# Reading a minibinder's interface with a Mor family protein

The starting design is a 94-residue minibinder that lays its second and third helices against a mostly helical patch of its target, a Mor transcription activator family protein from Candidatus Accumulibacter.

Target sequence: MTEPPPDADASATDNLPASVRELIALIGLAPTLALVNVWGGQILHVPTGDNPNSKARRRLVAVIGDSATEALIWNYPGAKLTIARCVAAMRDERDRRIIAAYGAGTPVAQLVADHQLTDRRIRTIIKRSPGDSVAGLAPGQARQLALFEA

Starting design: QNFDFDFEGYEVDPDFEREAREILRRLTRIYNEVLAAGGRLSREERERYLREVARLRREMMRIAKKVPESEALKKVRALVRYLVRFLVRRLLSQ

Backbone model:
Amino acid sequence: MTEPPPDADASATDNLPASVRELIALIGLAPTLALVNVWGGQILHVPTGDNPNSKARRRLVAVIGDSATEALIWNYPGAKLTIARCVAAMRDERDRRIIAAYGAGTPVAQLVADHQLTDRRIRTIIKRSPGDSVAGLAPGQARQLALFEA
Amino acid sequence: QNFDFDFEGYEVDPDFEREAREILRRLTRIYNEVLAAGGRLSREERERYLREVARLRREMMRIAKKVPESEALKKVRALVRYLVRFLVRRLLSQ
């Protein structure tokens, strides 16, 4: 699962459809974004899980990964899910969570793994955060250094 | 409310039974605490509950893989799924 969110009430999550917010809570933000990117505006037929080798399951694994596929099937076996068309809002929410996690001290390498983005893309996203620009340091590391200097 | 599962009458792995009972006990406690709060949970408290519910779901998925499919497993999984989905929806709606 993604990091614990420090302040979700100010996020774009409240502006996301309830079904997408539920998916984020159940399978994670990055897998949900991948789902929305591929199936946004469509009906996704979730496998029942009876056939672990089904073509549908393999396609899900290719899009959202094995762990998220297992969670999706566990929560929605055999369901027909209407997937909201909200890619832009999802990317905004992802970026806000990345910025917040960086500000809380999460290393860039962890953000790369958590969000399936390149190091360069993560660094581009965090540079948009005013006041957090300390060359080569996470904001938590900058706060730690400041505490030592005081 | 108490969301217990009656394992009497089912032949189940004792380690699975013990772990499943603990998961249900913890989900029940969260359920009762969330209802007792009546929508007055802070953002931090809602997020803490959501993380714990997600952890318990992952634990249920983990222990379910260790045992063969059975009627008991199907019913316990359905109960845990119900509680997880209810709690997620309730916590997100506040």

Every structure here is a computer model, and every effect on binding is calculated rather than measured.

Binder residues R57, M61, R77, V80 and R81 gather around the target's W74, while binder K65 forms a salt bridge with target E70. Further along helix 3, R85 and R89 pair with target E22, V88 rests against that same glutamate, and L92 meets target R21. Each candidate is built on the working design, the best so far, and compared with it. Changes always refer to the binder.

## 1. R85W/L92Q

What happens when helix 3 takes a tryptophan in place of R85 and a glutamine in place of L92?

Result: A predicted loss, and the candidate cannot be placed reliably on the target. R85 offers a salt bridge to target E22, a hydrogen bond to the backbone of N75 and contact with Y76, while L92 lies against target R21 and makes a backbone hydrogen bond to it. Tryptophan is uncharged and may be too bulky here, and glutamine is more polar than leucine, but either change could be responsible. Neither is kept.

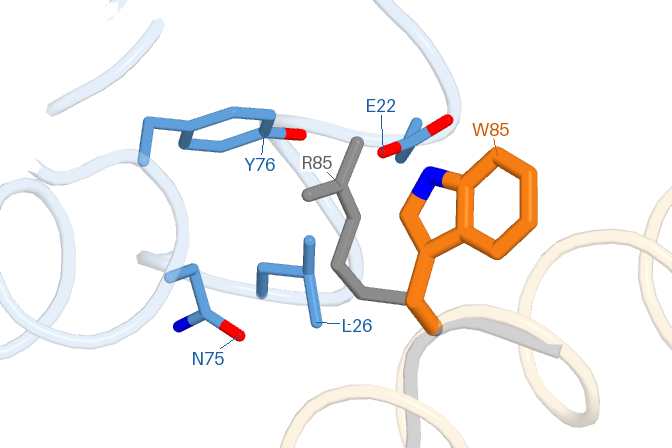
R85W laid onto the earlier design's pose near target E22, L26, N75 and Y76, with the old side chain gray, the new one orange and target residues blue. Throughout, dashed lines are the polar contacts of just the one model drawn; the text counts only contacts that most of the models share.

## 2. V80L

Does a slightly longer hydrophobic side chain suit position 80 in helix 3?

Result: This is a predicted loss, with no dependable model of the complex. The binder's V80 sits against target W74, and leucine is ordinarily a reasonable partner for an aromatic ring. Its different shape may fit poorly among the present neighbours, though the contacts do not establish a cause. The working design keeps valine.

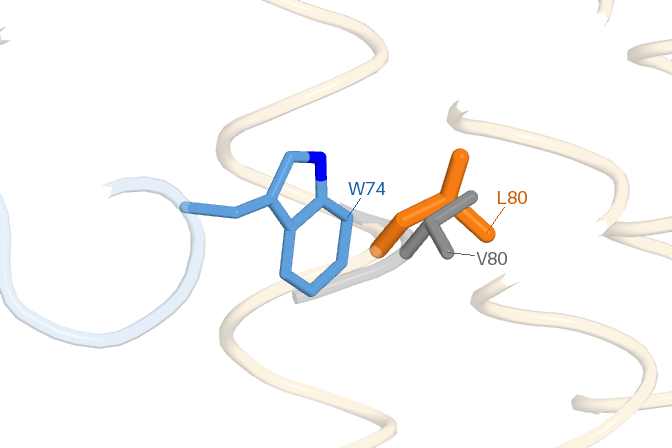
V80L beside target W74.

## 3. R43F/R81H

How does the binder fare with phenylalanine at 43 in helix 2 and histidine at 81 in helix 3?

Result: The pair brings a predicted loss and leaves the binding arrangement uncertain. R43 has no lasting contact with the target, whereas R81 hydrogen-bonds to the backbone of target W74 and lies along W74, N75 and P77. The shorter histidine may not span that stretch, although this candidate cannot separate the two changes. Both are dropped.

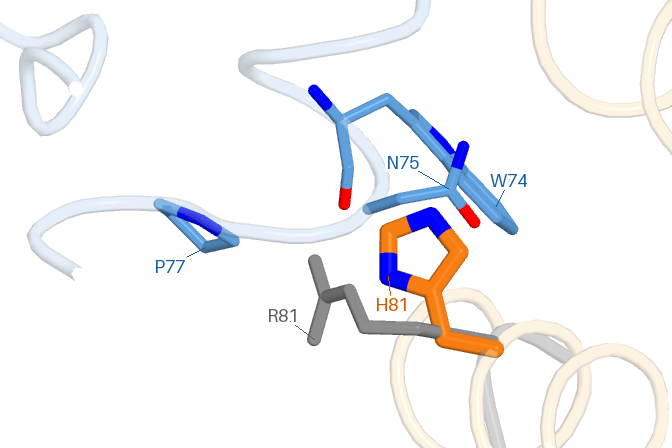
R81H laid onto the earlier design's pose, with target W74, N75 and P77.

## 4. R81Q

Can glutamine, another hydrogen-bond donor, stand in for the binder's R81?

Result: A predicted loss follows, and the complex has no trustworthy placement. This time the change at 81 stands alone. Glutamine is shorter than arginine and uncharged, so a plausible reading is that reaching the backbone of target W74 while covering its neighbours takes more than a polar tip. R81 stays.

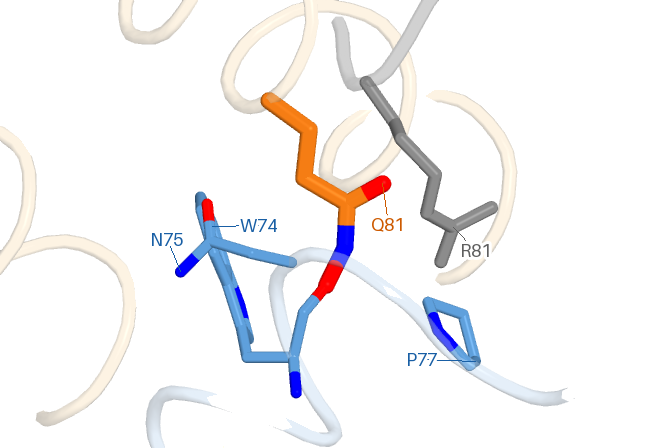
R81Q with target W74, N75 and P77.

## 5. V53I/V88I

What comes of lengthening two valines to isoleucine, one in helix 2 and one in helix 3?

Result: Predicted binding is essentially unchanged. Position 53 stays off the interface with either residue. The binder settles a little differently, and I88 extends beyond valine's contact with target E22 to reach A25 and L26. Those nonpolar residues suit isoleucine, yet the broader contact brings no net benefit in this pair, so the valines remain.

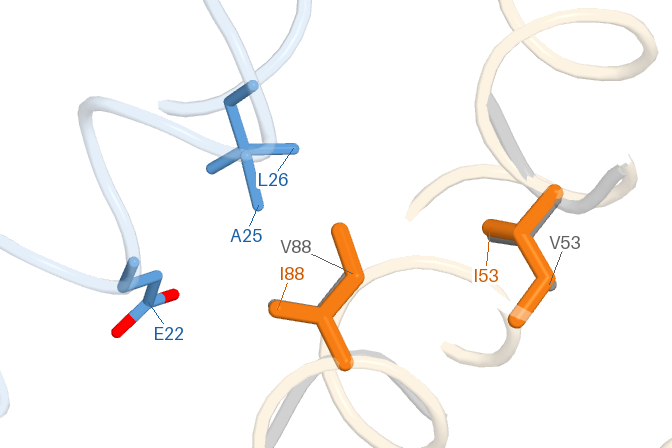
V88I and V53I, with the old binder laid onto the new pose and target E22, A25 and L26 drawn.

## 6. R58M/R89K

What if R58 in helix 2 becomes methionine and R89 in helix 3 becomes lysine?

Result: The outcome is a predicted tie. R58 has no consistent target partner at this stage, and methionine only grazes target D7. Lysine still lies against target E22 but lacks arginine's salt bridge, and the bridge from binder R85 to E22 disappears too. These charge pairs seem to contribute little, perhaps because water competes for them. The working design is left alone.

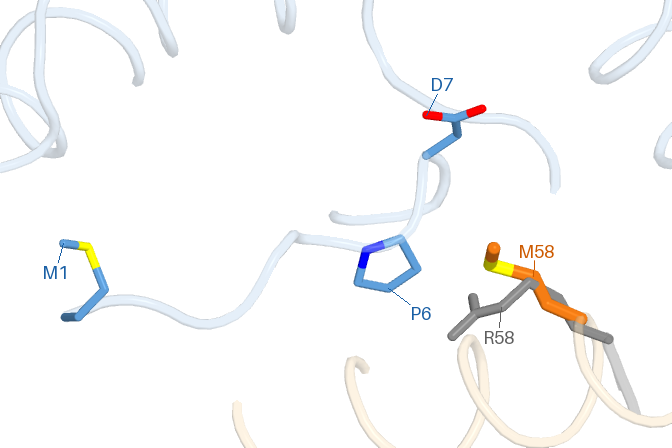
R58M with target M1, P6 and D7.

## 7. R43L/R81Y

How do leucine at binder position 43 and tyrosine at 81 compare with the two arginines?

Result: They give a predicted loss, without a reliable bound structure. Tyrosine is long and can donate a hydrogen bond, but its rigid ring may be unable to follow arginine's path along target W74, N75 and P77. The change at 43, off the interface, could also contribute. Still, histidine, glutamine and tyrosine at 81 all appear in losing candidates, which suggests a specific need for arginine. Neither change is retained.

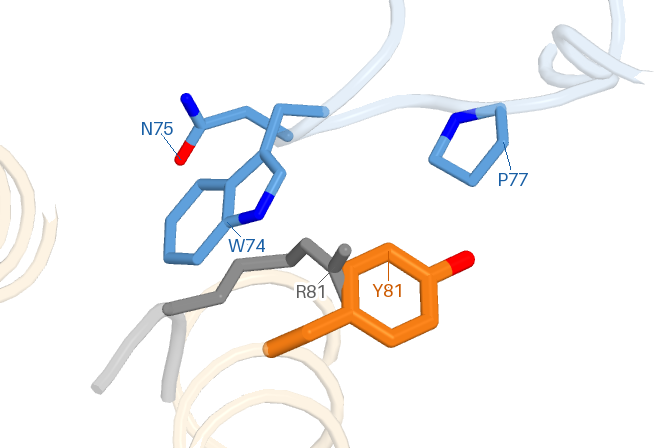
R81Y with target W74, N75 and P77.

## 8. R48W/A64G

Do changes at 48 and 64, two helix 2 positions with no regular target contact, make a difference?

Result: Yes, a predicted gain. Neither new residue engages the target, but the binder repositions and its M60 now meets target W74. Removing the methyl group at 64 or adding a large ring at 48 may alter how helix 2 sits. The effect appears indirect and cannot be assigned to either change alone. Both enter the working design.

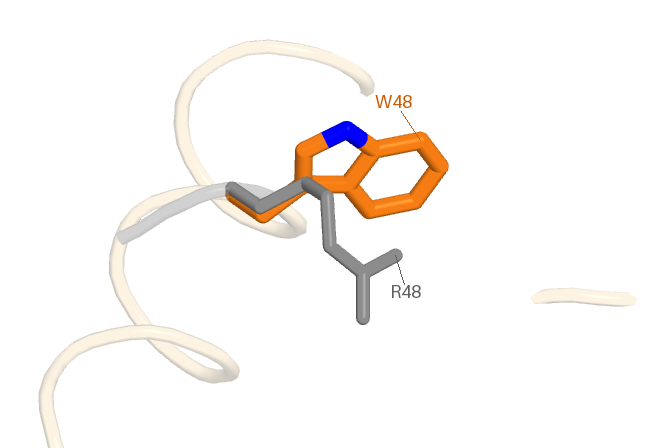
R48W, with no target residue close enough to be drawn.

## 9. R57M

What is the effect of exchanging the charged R57 in helix 2 for methionine?

Result: The predicted gain is large. Arginine hydrogen-bonds to the backbone of target L26 and leans on W74. Methionine gives up that bond and nestles against both L26 and W74. A flexible, nonpolar side chain probably suits these hydrophobic residues better, and it avoids the cost of partly burying a charge. M57 is carried forward.

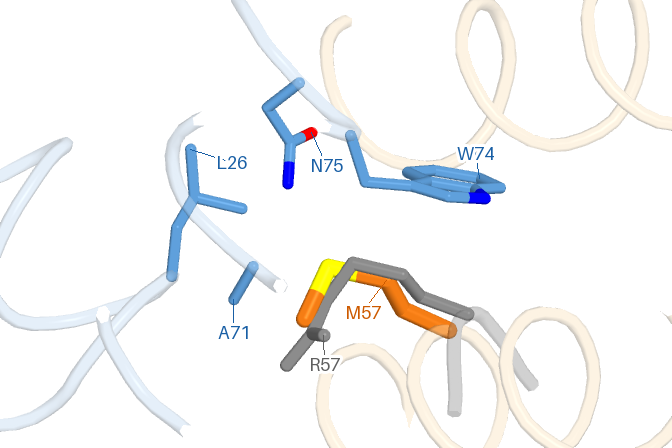
R57M with target L26, A71, W74 and N75.

## 10. M61I/V80L

How does the working design respond to isoleucine at 61 in helix 2 together with leucine at 80 in helix 3?

Result: Together they yield a predicted gain. I61 keeps methionine's partners, target E70, A71 and W74, and L80 touches W74 as valine does. The salt bridge from binder R85 to target E22 is lost. With the hydrophobic partners unchanged, a better fit around W74 is a possible explanation.

V80L alone is a predicted loss in the starting design, so its effect appears to depend on its surroundings. I61 or the changes adopted since may accommodate it, or I61 may supply the whole benefit. Both changes are kept.

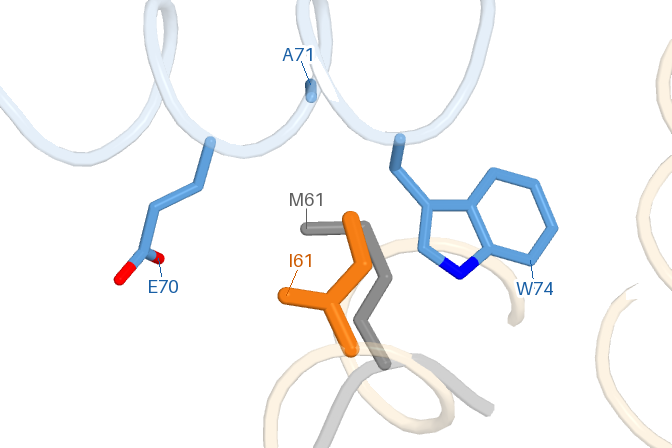
M61I with target E70, A71 and W74.

## 11. L50I/R85H

What follows from isoleucine at 50 in helix 2 and histidine at 85 in helix 3?

Result: There is no appreciable predicted change. I50 makes fuller contact with target A25 than leucine's light touch, while binder V88 loses the contact it has by now made with A25. Like arginine, H85 hydrogen-bonds to target N75 and lies against N75 and Y76. The candidate seems to swap comparable interactions, and it is not adopted.

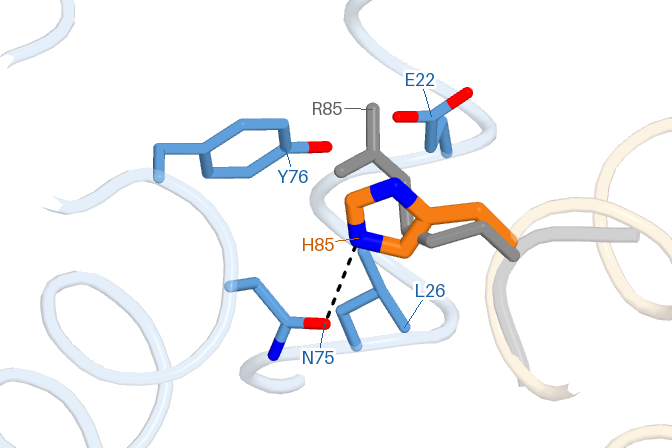
R85H with target E22, L26, N75 and Y76.

## 12. R89F

What does an aromatic ring do at binder position 89, opposite the acidic target E22?

Result: The prediction stays level. Phenylalanine cannot form arginine's salt bridge and only brushes E22. As in the lysine candidate, giving up the bridge has no evident cost, which suggests that it is peripheral to the interface. R89 remains.

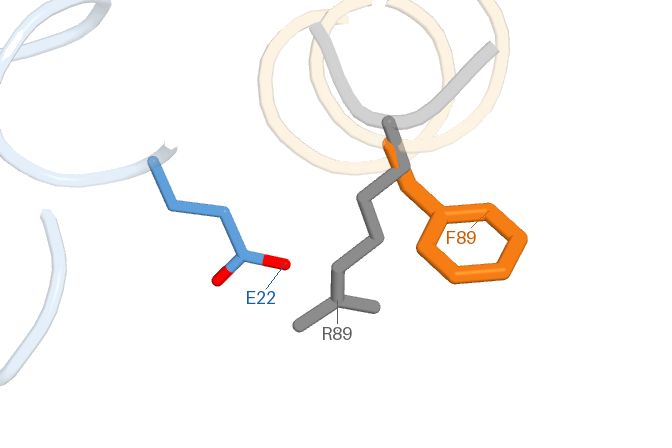
R89F beside target E22.

## 13. R58V/Y82F

What happens with valine at 58 in helix 2 and phenylalanine at 82 in helix 3?

Result: Neither a gain nor a loss is predicted. In the current working design, R58 hydrogen-bonds to target S67 and the backbone of I27, and rests against A71. The short, nonpolar valine gives all of this up, while position 82 stays clear of the target either way. Arginine's bonds may only just repay the cost of shedding water, though the contacts alone do not explain the tie. Both changes are set aside.

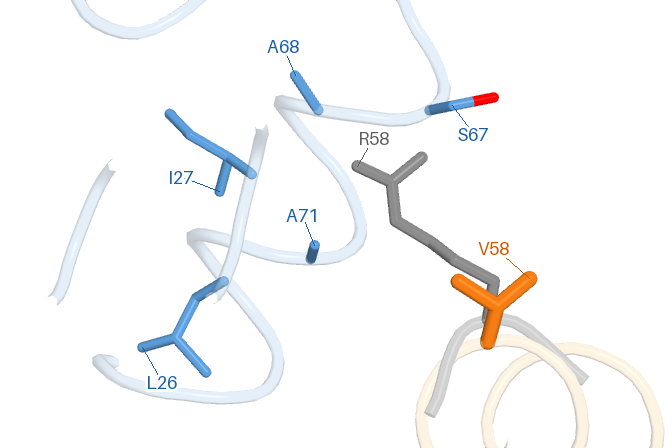
R58V with target L26, I27, S67, A68 and A71.

## 14. R89H

How does histidine compare with arginine at binder position 89?

Result: It is a predicted draw. A hydrogen bond to target E22 replaces the salt bridge. Candidates with lysine, phenylalanine and histidine here all match their working designs, so the position looks permissive. Arginine stays.

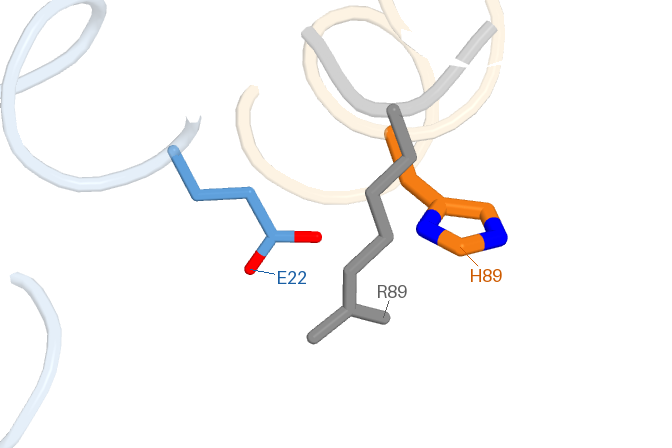
R89H beside target E22.

## 15. R85M

Does the methionine substitution suit the binder's R85?

Result: Predicted binding holds about steady. Methionine loses the hydrogen bond to the backbone of target N75, keeps contact with N75 and Y76, and also reaches E22 and L26. Meanwhile, binder V88 parts from target A25. The added nonpolar contact may simply offset what is lost, and the working design keeps R85.

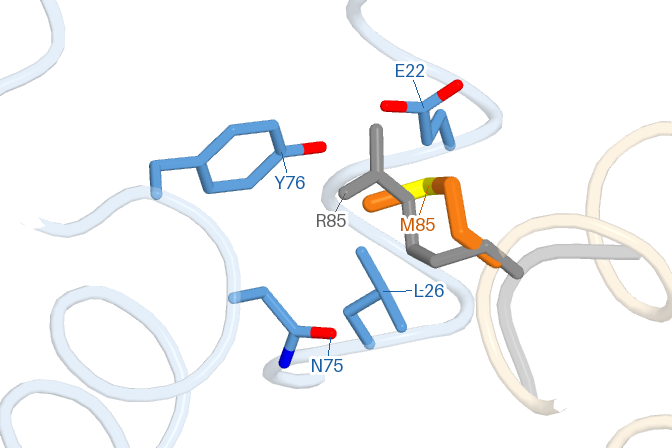
R85M with target E22, L26, N75 and Y76.

## 16. L80Y

What does tyrosine at binder position 80 make of the aromatic target W74?

Result: A large predicted loss. Leucine sits against W74, but tyrosine hardly reaches it. The disruption extends to helix 2, where M57 loses W74 and K65 loses its salt bridge with target E70. The bulky, polar-tipped ring probably does not fit here and unsettles the surrounding interface. L80 is retained.

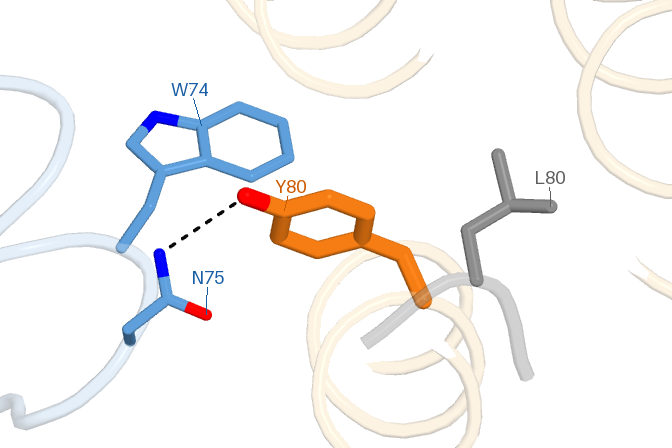
L80Y with target W74 and N75.

## The best design

The best design is candidate 10, which carries R48W/R57M/M61I/A64G/V80L. It shows a large predicted gain over the start, and its interface is modelled with confidence.

Final sequence: QNFDFDFEGYEVDPDFEREAREILRRLTRIYNEVLAAGGRLSREEREWYLREVARLMREMIRIGKKVPESEALKKVRALLRYLVRFLVRRLLSQ

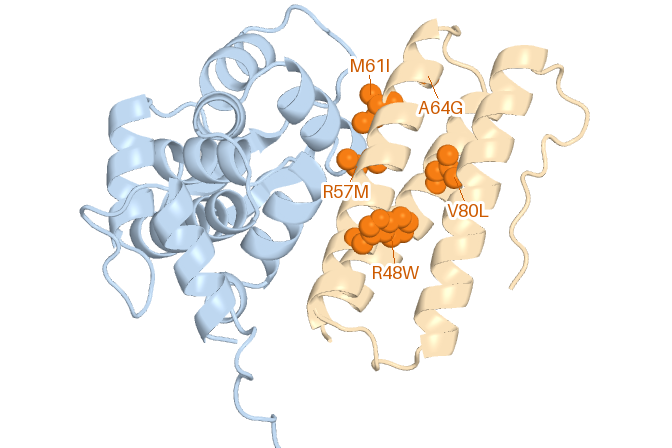
The whole final complex, with the target pale blue, the binder pale orange and side chains that differ from the start as orange spheres.

## What this target wants

The predictions favor a close, largely hydrophobic cradle for target W74, formed by binder M57, M60, I61 and L80 and flanked by R77 and R81. The clearest single lesson is a flexible nonpolar residue at 57, touching both target L26 and W74. Position 80 appears to need a modest aliphatic side chain matched to its neighbours, with leucine succeeding only in the later design alongside I61. W48 and G64 are favored as a pair, although neither contacts the target directly.

At 81, the predictions favor arginine and its hydrogen bond to the backbone of target W74. Binder K65 pairs with target E70, and L92 with target R21, though neither is tested alone. Positions 58, 85, 88 and 89 look more forgiving, and their salt bridges, hydrogen bonds and extra contacts make little net predicted difference. The changes to avoid are tyrosine at 80, replacing R81, returning to arginine at 57, and the R85W/L92Q combination.